User: An arginine on one strand of my target, a DUF2147 domain-containing protein, meets two loops of a nanobody binder.
Target: MSVVATMPALGAGAGNIVGKWKTIDDETGEPKSIVAIYEQNGKYFGRVESLFRTPDQDQDPVCDQCAEDDPRRNQKVRGMEIIQNMAFTGERWEGGTILDPANGKIYKCEIWLENGDLKVRGYIFFLFRTQTWYQES
Starting binder: QVQLVESGGGLVQAGGTLKLSCAASGSTSLISLMAWYRQAPGKQRELVASIFNDGIIEYADSVKGRFTISKDNAENTLYLRMNSLKPEDTAVYYCKAIAMPNWAISFYWGQGTQVTVSS

Predicted complex (target, then binder):
């Protein structure tokens, strides 16, 4: 006697951003990285899983522009936690930050979903730019 | 790369109306803010009005109630409607865009359009 129970696919909610996302370089329009978003203790974080680098670029860069008091300074970008402390508010993930390891700057961050795509908004003061990251898995 | 081209300047009598246009092209999806600035003879360039991507608008005190900034997102064109013009509004008017590729700030300026208000 065999019974196979199928679990329903995950629906909308706080875990919807968990997964792997392909980021796009705004200047070139080409894939930049794969970022894995995960949950820990009710907060959401993102780690650079892999980088899309051309042969003439540094294949294993470090964050040498990170602030002197940032523990990520001079650490490898691959594996680096660049999204930190995002909280789900019922509609968006906010209250956390995103680091750009290329320039070492940290931005206030908001994240939400639109049609299965991840919207990632970074702020400098009042100025903001929303990027679209695409589901990888 | 963002390119900005202003038009609509000219000579007008005091009390008149003009509408300036600034057509944006290139990587316009990266724009975070657009603004109008002006520079009168012998003066520094000053902010006139700005509009953020979320539609928030700010005006210099000297133009509030007389000027209206707006943006056509489908055409990527910024406008400045100038009513009740005064001789002190005489200046070269410049379009500015702030783009944020990968959240890094880049500034772009148009070539300017002359507005002359005769008394």
């Amino acid at each position: 006697m065999s019974v196979v129970a199928t679990m329903p696919a995950l629906g909308a909610g706080a875990g919807n951003i968990v997964g792997k996302w392909k980021t796009i370089d705004d200047e070139t329009g080409e894939p930049k990285s794969i970022v894995a978003i995960y949950e820990q203790n009710g907060k959401y974080f993102g780690r650079v899983e892999s980088l899309f680098r051309t042969p003439d670029q540094d294949q294993d860069p470090v964050c040498d522009q990170c602030a002197e008091d940032d523990p990520r300074r001079n650490q490898k970008v691959r594996g680096m936690e660049i999204i930190q402390n995002m909280a789900f508010t019922g509609e968006r993930w906010e209250g956390g930050t995103i680091l750009d390891p290329a320039n070492g700057k940290i931005y206030k961050c908001e994240i939400w979903l639109e049609n299965g795509d991840l919207k990632v908004r970074g702020y400098i003061f009042f100025l903001f730019r929303t990027q679209t990251w695409y589901q990888e898995s | 790369q963002v390119q900005l081209v202003e038009s609509g300047g000219g000579l007008v009598q005091a009390g008149g109306t003009l509408k300036l246009s600034c057509a944006a092209s290139g990587s316009t999806s990266l724009i975070s803010l657009m603004a109008w600035y002006r520079q009168a003879p012998g003066k520094q360039r000053e902010l006139v009005a700005s509009i953020f991507n979320d539609g928030i608008i700010e005006y210099a005190d000297s133009v509030k109630g007389r000027f209206t900034i707006s943006k056509d997102n489908a055409e990527n064109t910024l406008y400045l409607r100038m009513n009740s013009l005064k001789p002190e509004d005489t200046a070269v008017y410049y379009c500015k865009a702030i783009a944020m590729p990968n959240w890094a700030i880049s500034f772009y300026w148009g070539q300017g359009t002359q507005v002359t208000v005769s008394s």

Advisor: That is target Arg129, numbering each chain sequentially. Nearby lie the target's hydrophobic Phe126, Leu127 and Phe128, and its acidic loop, Asp25 to Glu27. All structures and outcomes here are computed, not measured. Each mutant builds on the incumbent, the best design so far.

User: Binder Ser32 hydrogen-bonds to target Phe128's backbone, and binder Ile98 touches target Leu127. Summarise the consequence of alanine and valine in their respective places.

Advisor: Predicted binding is about unaltered, so the incumbent stays. Both contacts fade, but binder Asn53 picks up the backbone bond, perhaps compensating.

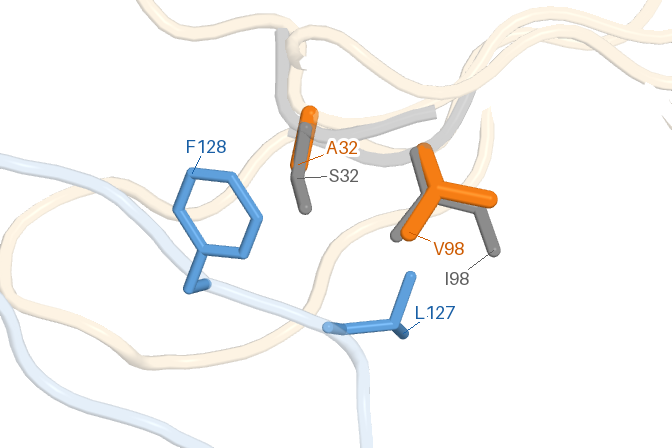
Alanine and valine in place of Ser32 and Ile98 near target Leu127 and Phe128, with old side chains gray, new ones orange and target residues blue. Here and below, any dashes link polar atoms that lie close in one sampled model; the discussion ignores those that don't recur across predictions.

User: Is binding better or worse with histidine in place of Pro101 and valine in place of Ile105, which touch target Glu27 and Ile124 respectively?

Advisor: Far worse, as predicted. No reliable pose emerges, and neither edit can be blamed alone.

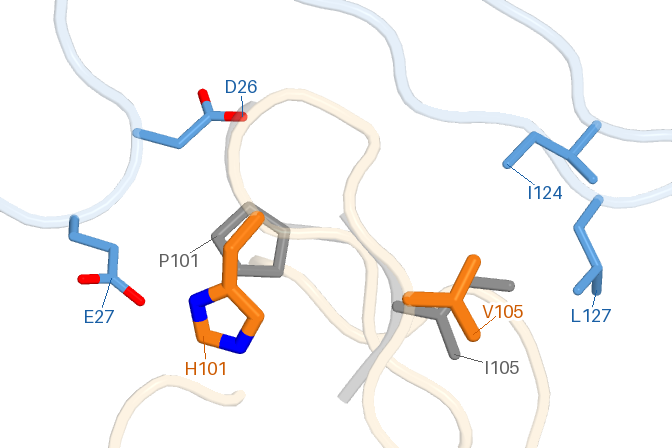
Histidine and valine in place of Pro101 and Ile105, near target Glu27 and Ile124.

User: Would arginine in place of Phe52, which touches target Phe126 and Leu127, and tyrosine in place of Pro101, beside target Glu27, be a step backward?

Advisor: Yes, modelled binding worsens. Tyrosine still meets Glu27, but arginine keeps only Phe126. Losing hydrophobic contact or proline's rigidity may matter.

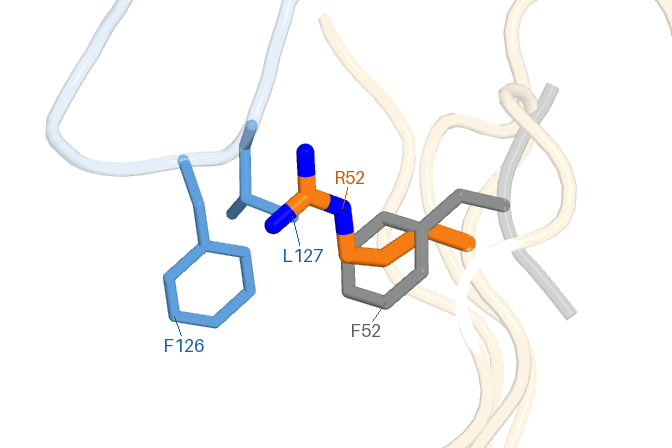
Arginine in place of Phe52, near target Phe126 and Leu127.

User: Binder Ser32, Asn53 and Asp54 all contact target Phe128. What affinity change is expected with leucine, isoleucine and methionine in their respective places?

Advisor: A predicted decrease. Leucine reaches target Leu127, possibly displacing binder Leu33 and Ile98, which lose it. The other two new residues make no lasting contact.

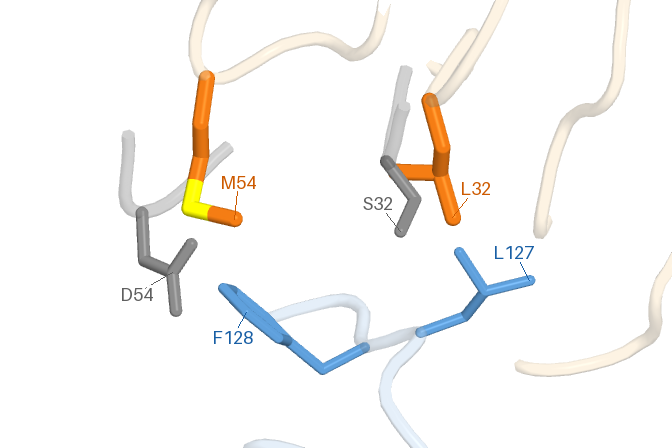
Leucine and methionine in place of Ser32 and Asp54, near target Leu127 and Phe128.

User: Binder Leu30 rests against target Asp26 and Arg129, and binder Asn53 against Phe128. Do isoleucine and phenylalanine in their respective places enhance binding?

Advisor: No, predicted binding falls sharply. Those contacts persist, leaving the drop unexplained.

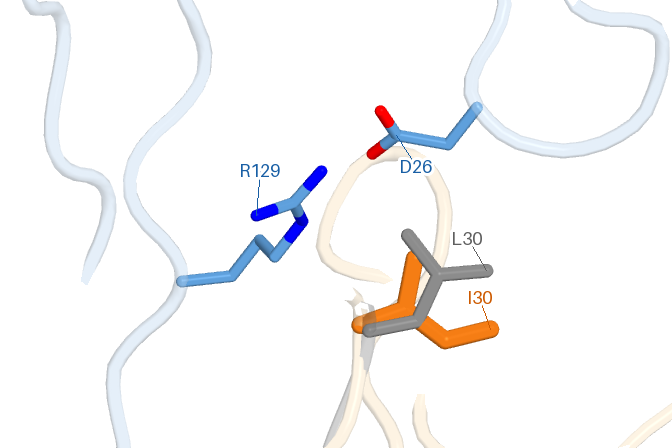
Isoleucine in place of Leu30, near target Asp26 and Arg129.

User: Summarise the effect of glycine in place of Leu30 and arginines in place of Phe52 and Pro101, which together touch target Asp26, Glu27, Phe126, Leu127 and Arg129.

Advisor: Greatly reduced binding is predicted, with no dependable placement. Adding glycine while removing proline may loosen the binder's loops.

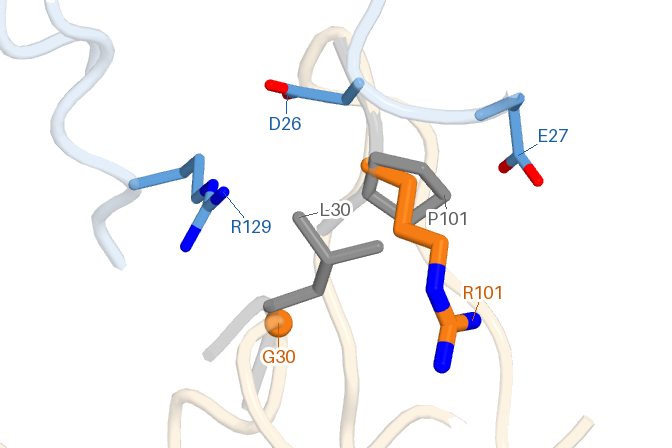
Arginine and glycine in place of Pro101 and Leu30, near target Asp26, Glu27 and Arg129.

User: Is binding better or worse with glutamate in place of Leu30, against target Asp26 and Arg129, and glutamine in place of Asn53, against target Phe128?

Advisor: Worse, by prediction. Both merely graze the target, and binder Phe52 loses target Leu127. Asp26 may repel the glutamate.

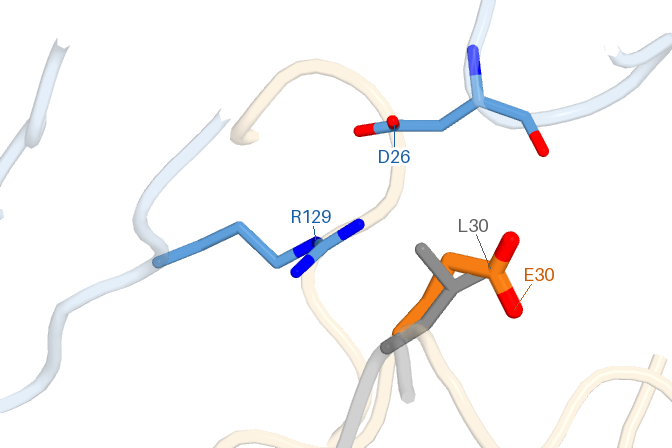
Glutamate in place of Leu30, near target Asp26 and Arg129.

User: Would asparagine in place of Phe52, which touches target Phe126 and Leu127, and arginine in place of Ser106, which lacks stable contact, be a step backward?

Advisor: No, a predicted step forward, making this mutant the incumbent. Asparagine meets target Phe128, and salt bridges join binder Arg106 to target Glu27 and binder Asp54 to target Arg121. Charge pairing plausibly helps, though neither edit is isolated.

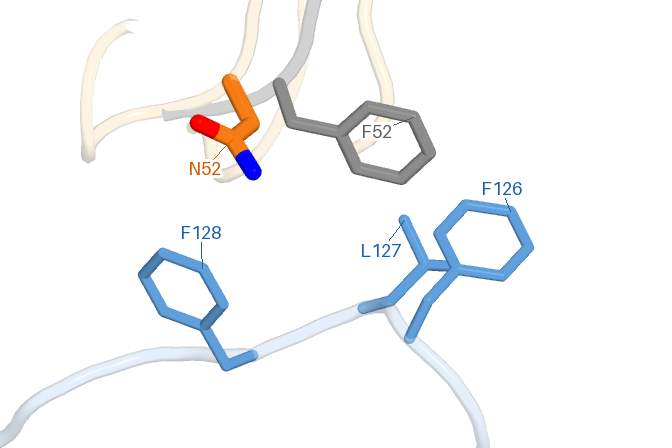
Asparagine in place of Phe52, near target Phe126, Leu127 and Phe128.

User: Binder Ser32 now grazes target Leu127 and Phe128. Binder Trp103 nestles among target Ile98, Tyr107, Val120, Arg121, Gly122 and Gln131, hydrogen-bonding to Arg129's backbone. What affinity change is expected with alanine and phenylalanine in their respective places?

Advisor: A computed decrease. Alanine still grazes, while phenylalanine loses Val120, Arg121 and the hydrogen bond. Binder Asp54's salt bridge also disappears, which may contribute.

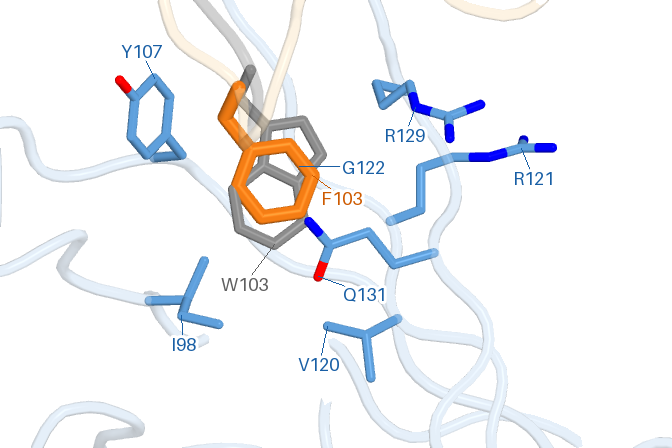
Phenylalanine in place of Trp103, near target Tyr107, Val120 and Arg129.

User: Binder Leu33 leans on target Leu127, and binder Ala104 brushes target Tyr107. Do valine and proline in their respective places enhance binding?

Advisor: No, modelled binding drops steeply, without a trustworthy pose. Valine may be too short, or proline may distort CDR3.

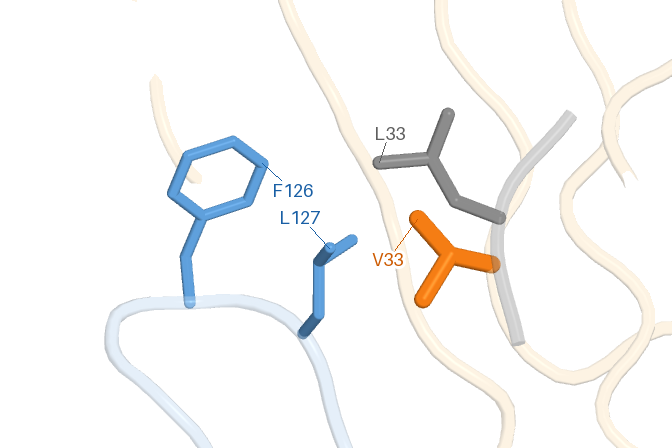
Valine in place of Leu33, near target Phe126 and Leu127.

User: Summarise the consequence of arginine in place of Asn52, which touches target Phe128, and aspartate in place of Glu58, which has no regular target partner.

Advisor: Enhanced binding is predicted, and both edits carry forward. Arginine lies against target Phe126 and binder Asn53 bonds to Phe128's backbone, though binder Asp54's salt bridge goes. Aspartate stays uninvolved, so a cation meeting an aromatic ring may explain the gain.

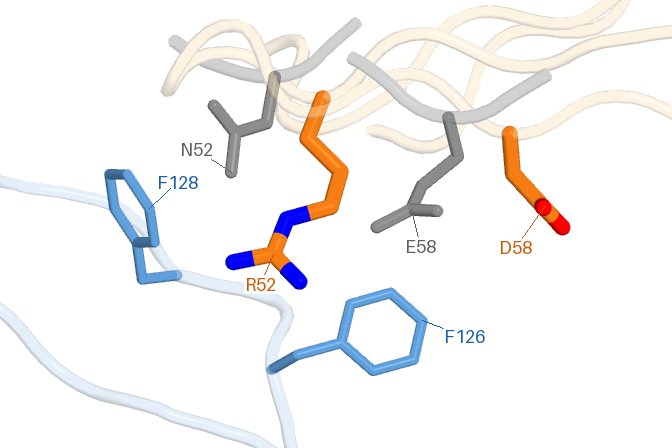
Arginine and aspartate in place of Asn52 and Glu58, with target Phe126 and Phe128.

User: Binder Leu33 touches target Leu127, and binder Asn102 hydrogen-bonds to target Asp25, Asp26 and Gln131. Is binding better or worse with isoleucine and serine in their respective places?

Advisor: Much worse, in the prediction, with no convincing complex. Serine is probably too short for that network, although isoleucine may share the blame.

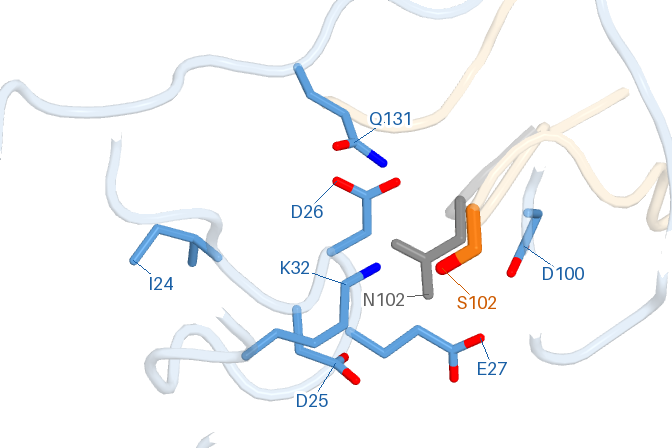
Serine in place of Asn102, near target Asp25, Asp26 and Gln131.

User: Binder Pro101 and Arg106 both engage target Glu27. Would tyrosine and serine in their respective places be a step backward?

Advisor: Yes, predicted binding worsens greatly. Tyrosine keeps its contact, but serine forfeits the salt bridge, likely part of the cost.

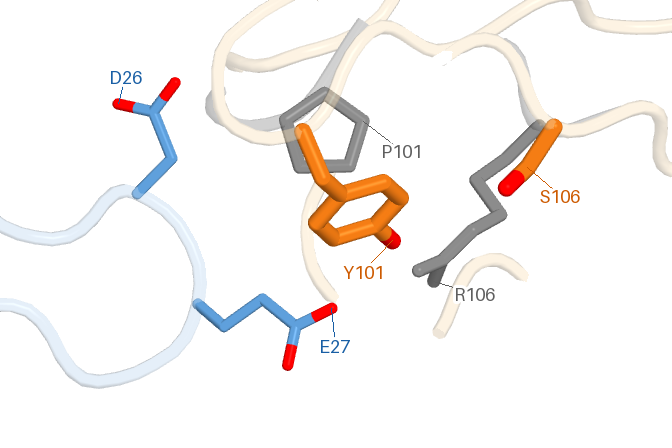
Tyrosine and serine in place of Pro101 and Arg106, near target Asp26 and Glu27.

User: What affinity change is expected with asparagine, alanine and phenylalanine in place of Ser29, Ser32 and Trp103? Ser32 hydrogen-bonds to target Phe128, the others to target Arg129.

Advisor: A predicted increase, giving a new incumbent. Asparagine keeps its backbone's bond, the other two lose their bonds, and phenylalanine retains most of tryptophan's neighbours. Contacts don't explain the gain. The alanine and phenylalanine pair lost earlier, so Asn29 or the intervening binder edits may make the difference.

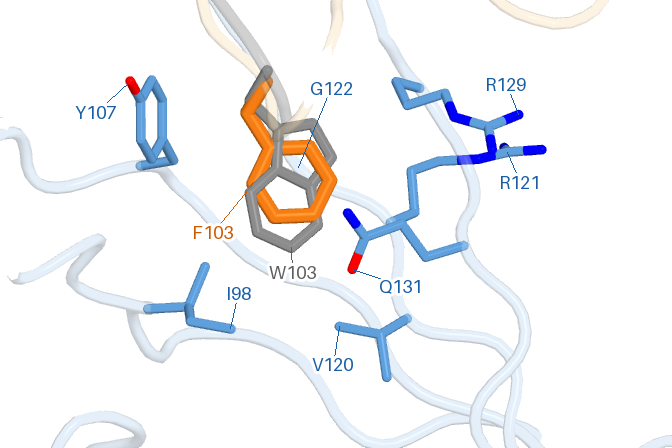
Phenylalanine in place of Trp103, near target Ile98, Tyr107 and Arg129.

User: Do arginine in place of Pro101 and aspartate in place of Arg106, both positions contacting target Glu27, enhance binding?

Advisor: No, computed binding is far weaker, and the pose is uncertain. Glu27 may repel aspartate, and losing proline may unsettle the loop.

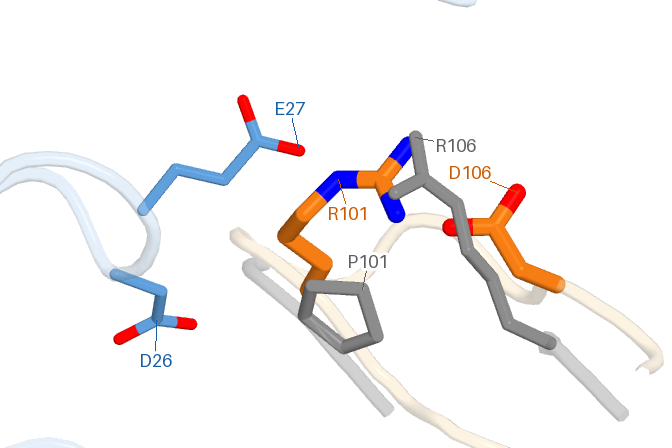
Arginine and aspartate in place of Pro101 and Arg106, near target Asp26 and Glu27.

User: Which design is best overall?

Advisor: The incumbent, carrying Asn29, Ala32, Arg52, Asp58, Phe103 and Arg106, has a confidently modelled interface and is predicted to bind far better than the start.
Final binder: QVQLVESGGGLVQAGGTLKLSCAASGSTNLIALMAWYRQAPGKQRELVASIRNDGIIDYADSVKGRFTISKDNAENTLYLRMNSLKPEDTAVYYCKAIAMPNFAIRFYWGQGTQVTVSS

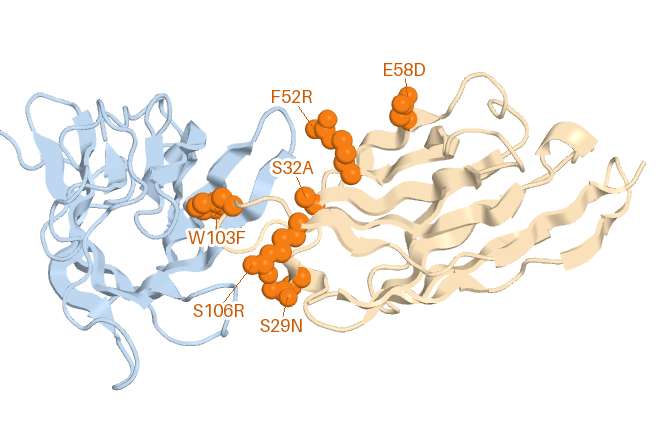
The final complex, with the target pale blue, the binder pale orange and changed side chains as orange spheres.

User: What does this target want from a binder?

Advisor: The predictions favor binder Pro101, hydrogen-bonding Asn102 and positive Arg106 along the target's acidic loop, plus an aromatic ring at binder position 103 against target Tyr107 and Arg129. Hydrophobic binder Leu33, Ile98, Met100 and Ile105 cover target Ile124 and Leu127. Binder Leu30, Arg52 and Asn53 meet target Arg129, Phe126 and Phe128 respectively.

In the binder, they disfavor replacing Pro101, acids at 30 or 106, bulky hydrophobics at 53, and beta-branched residues at 33. Every mutant combines edits, so these individual preferences remain inferences.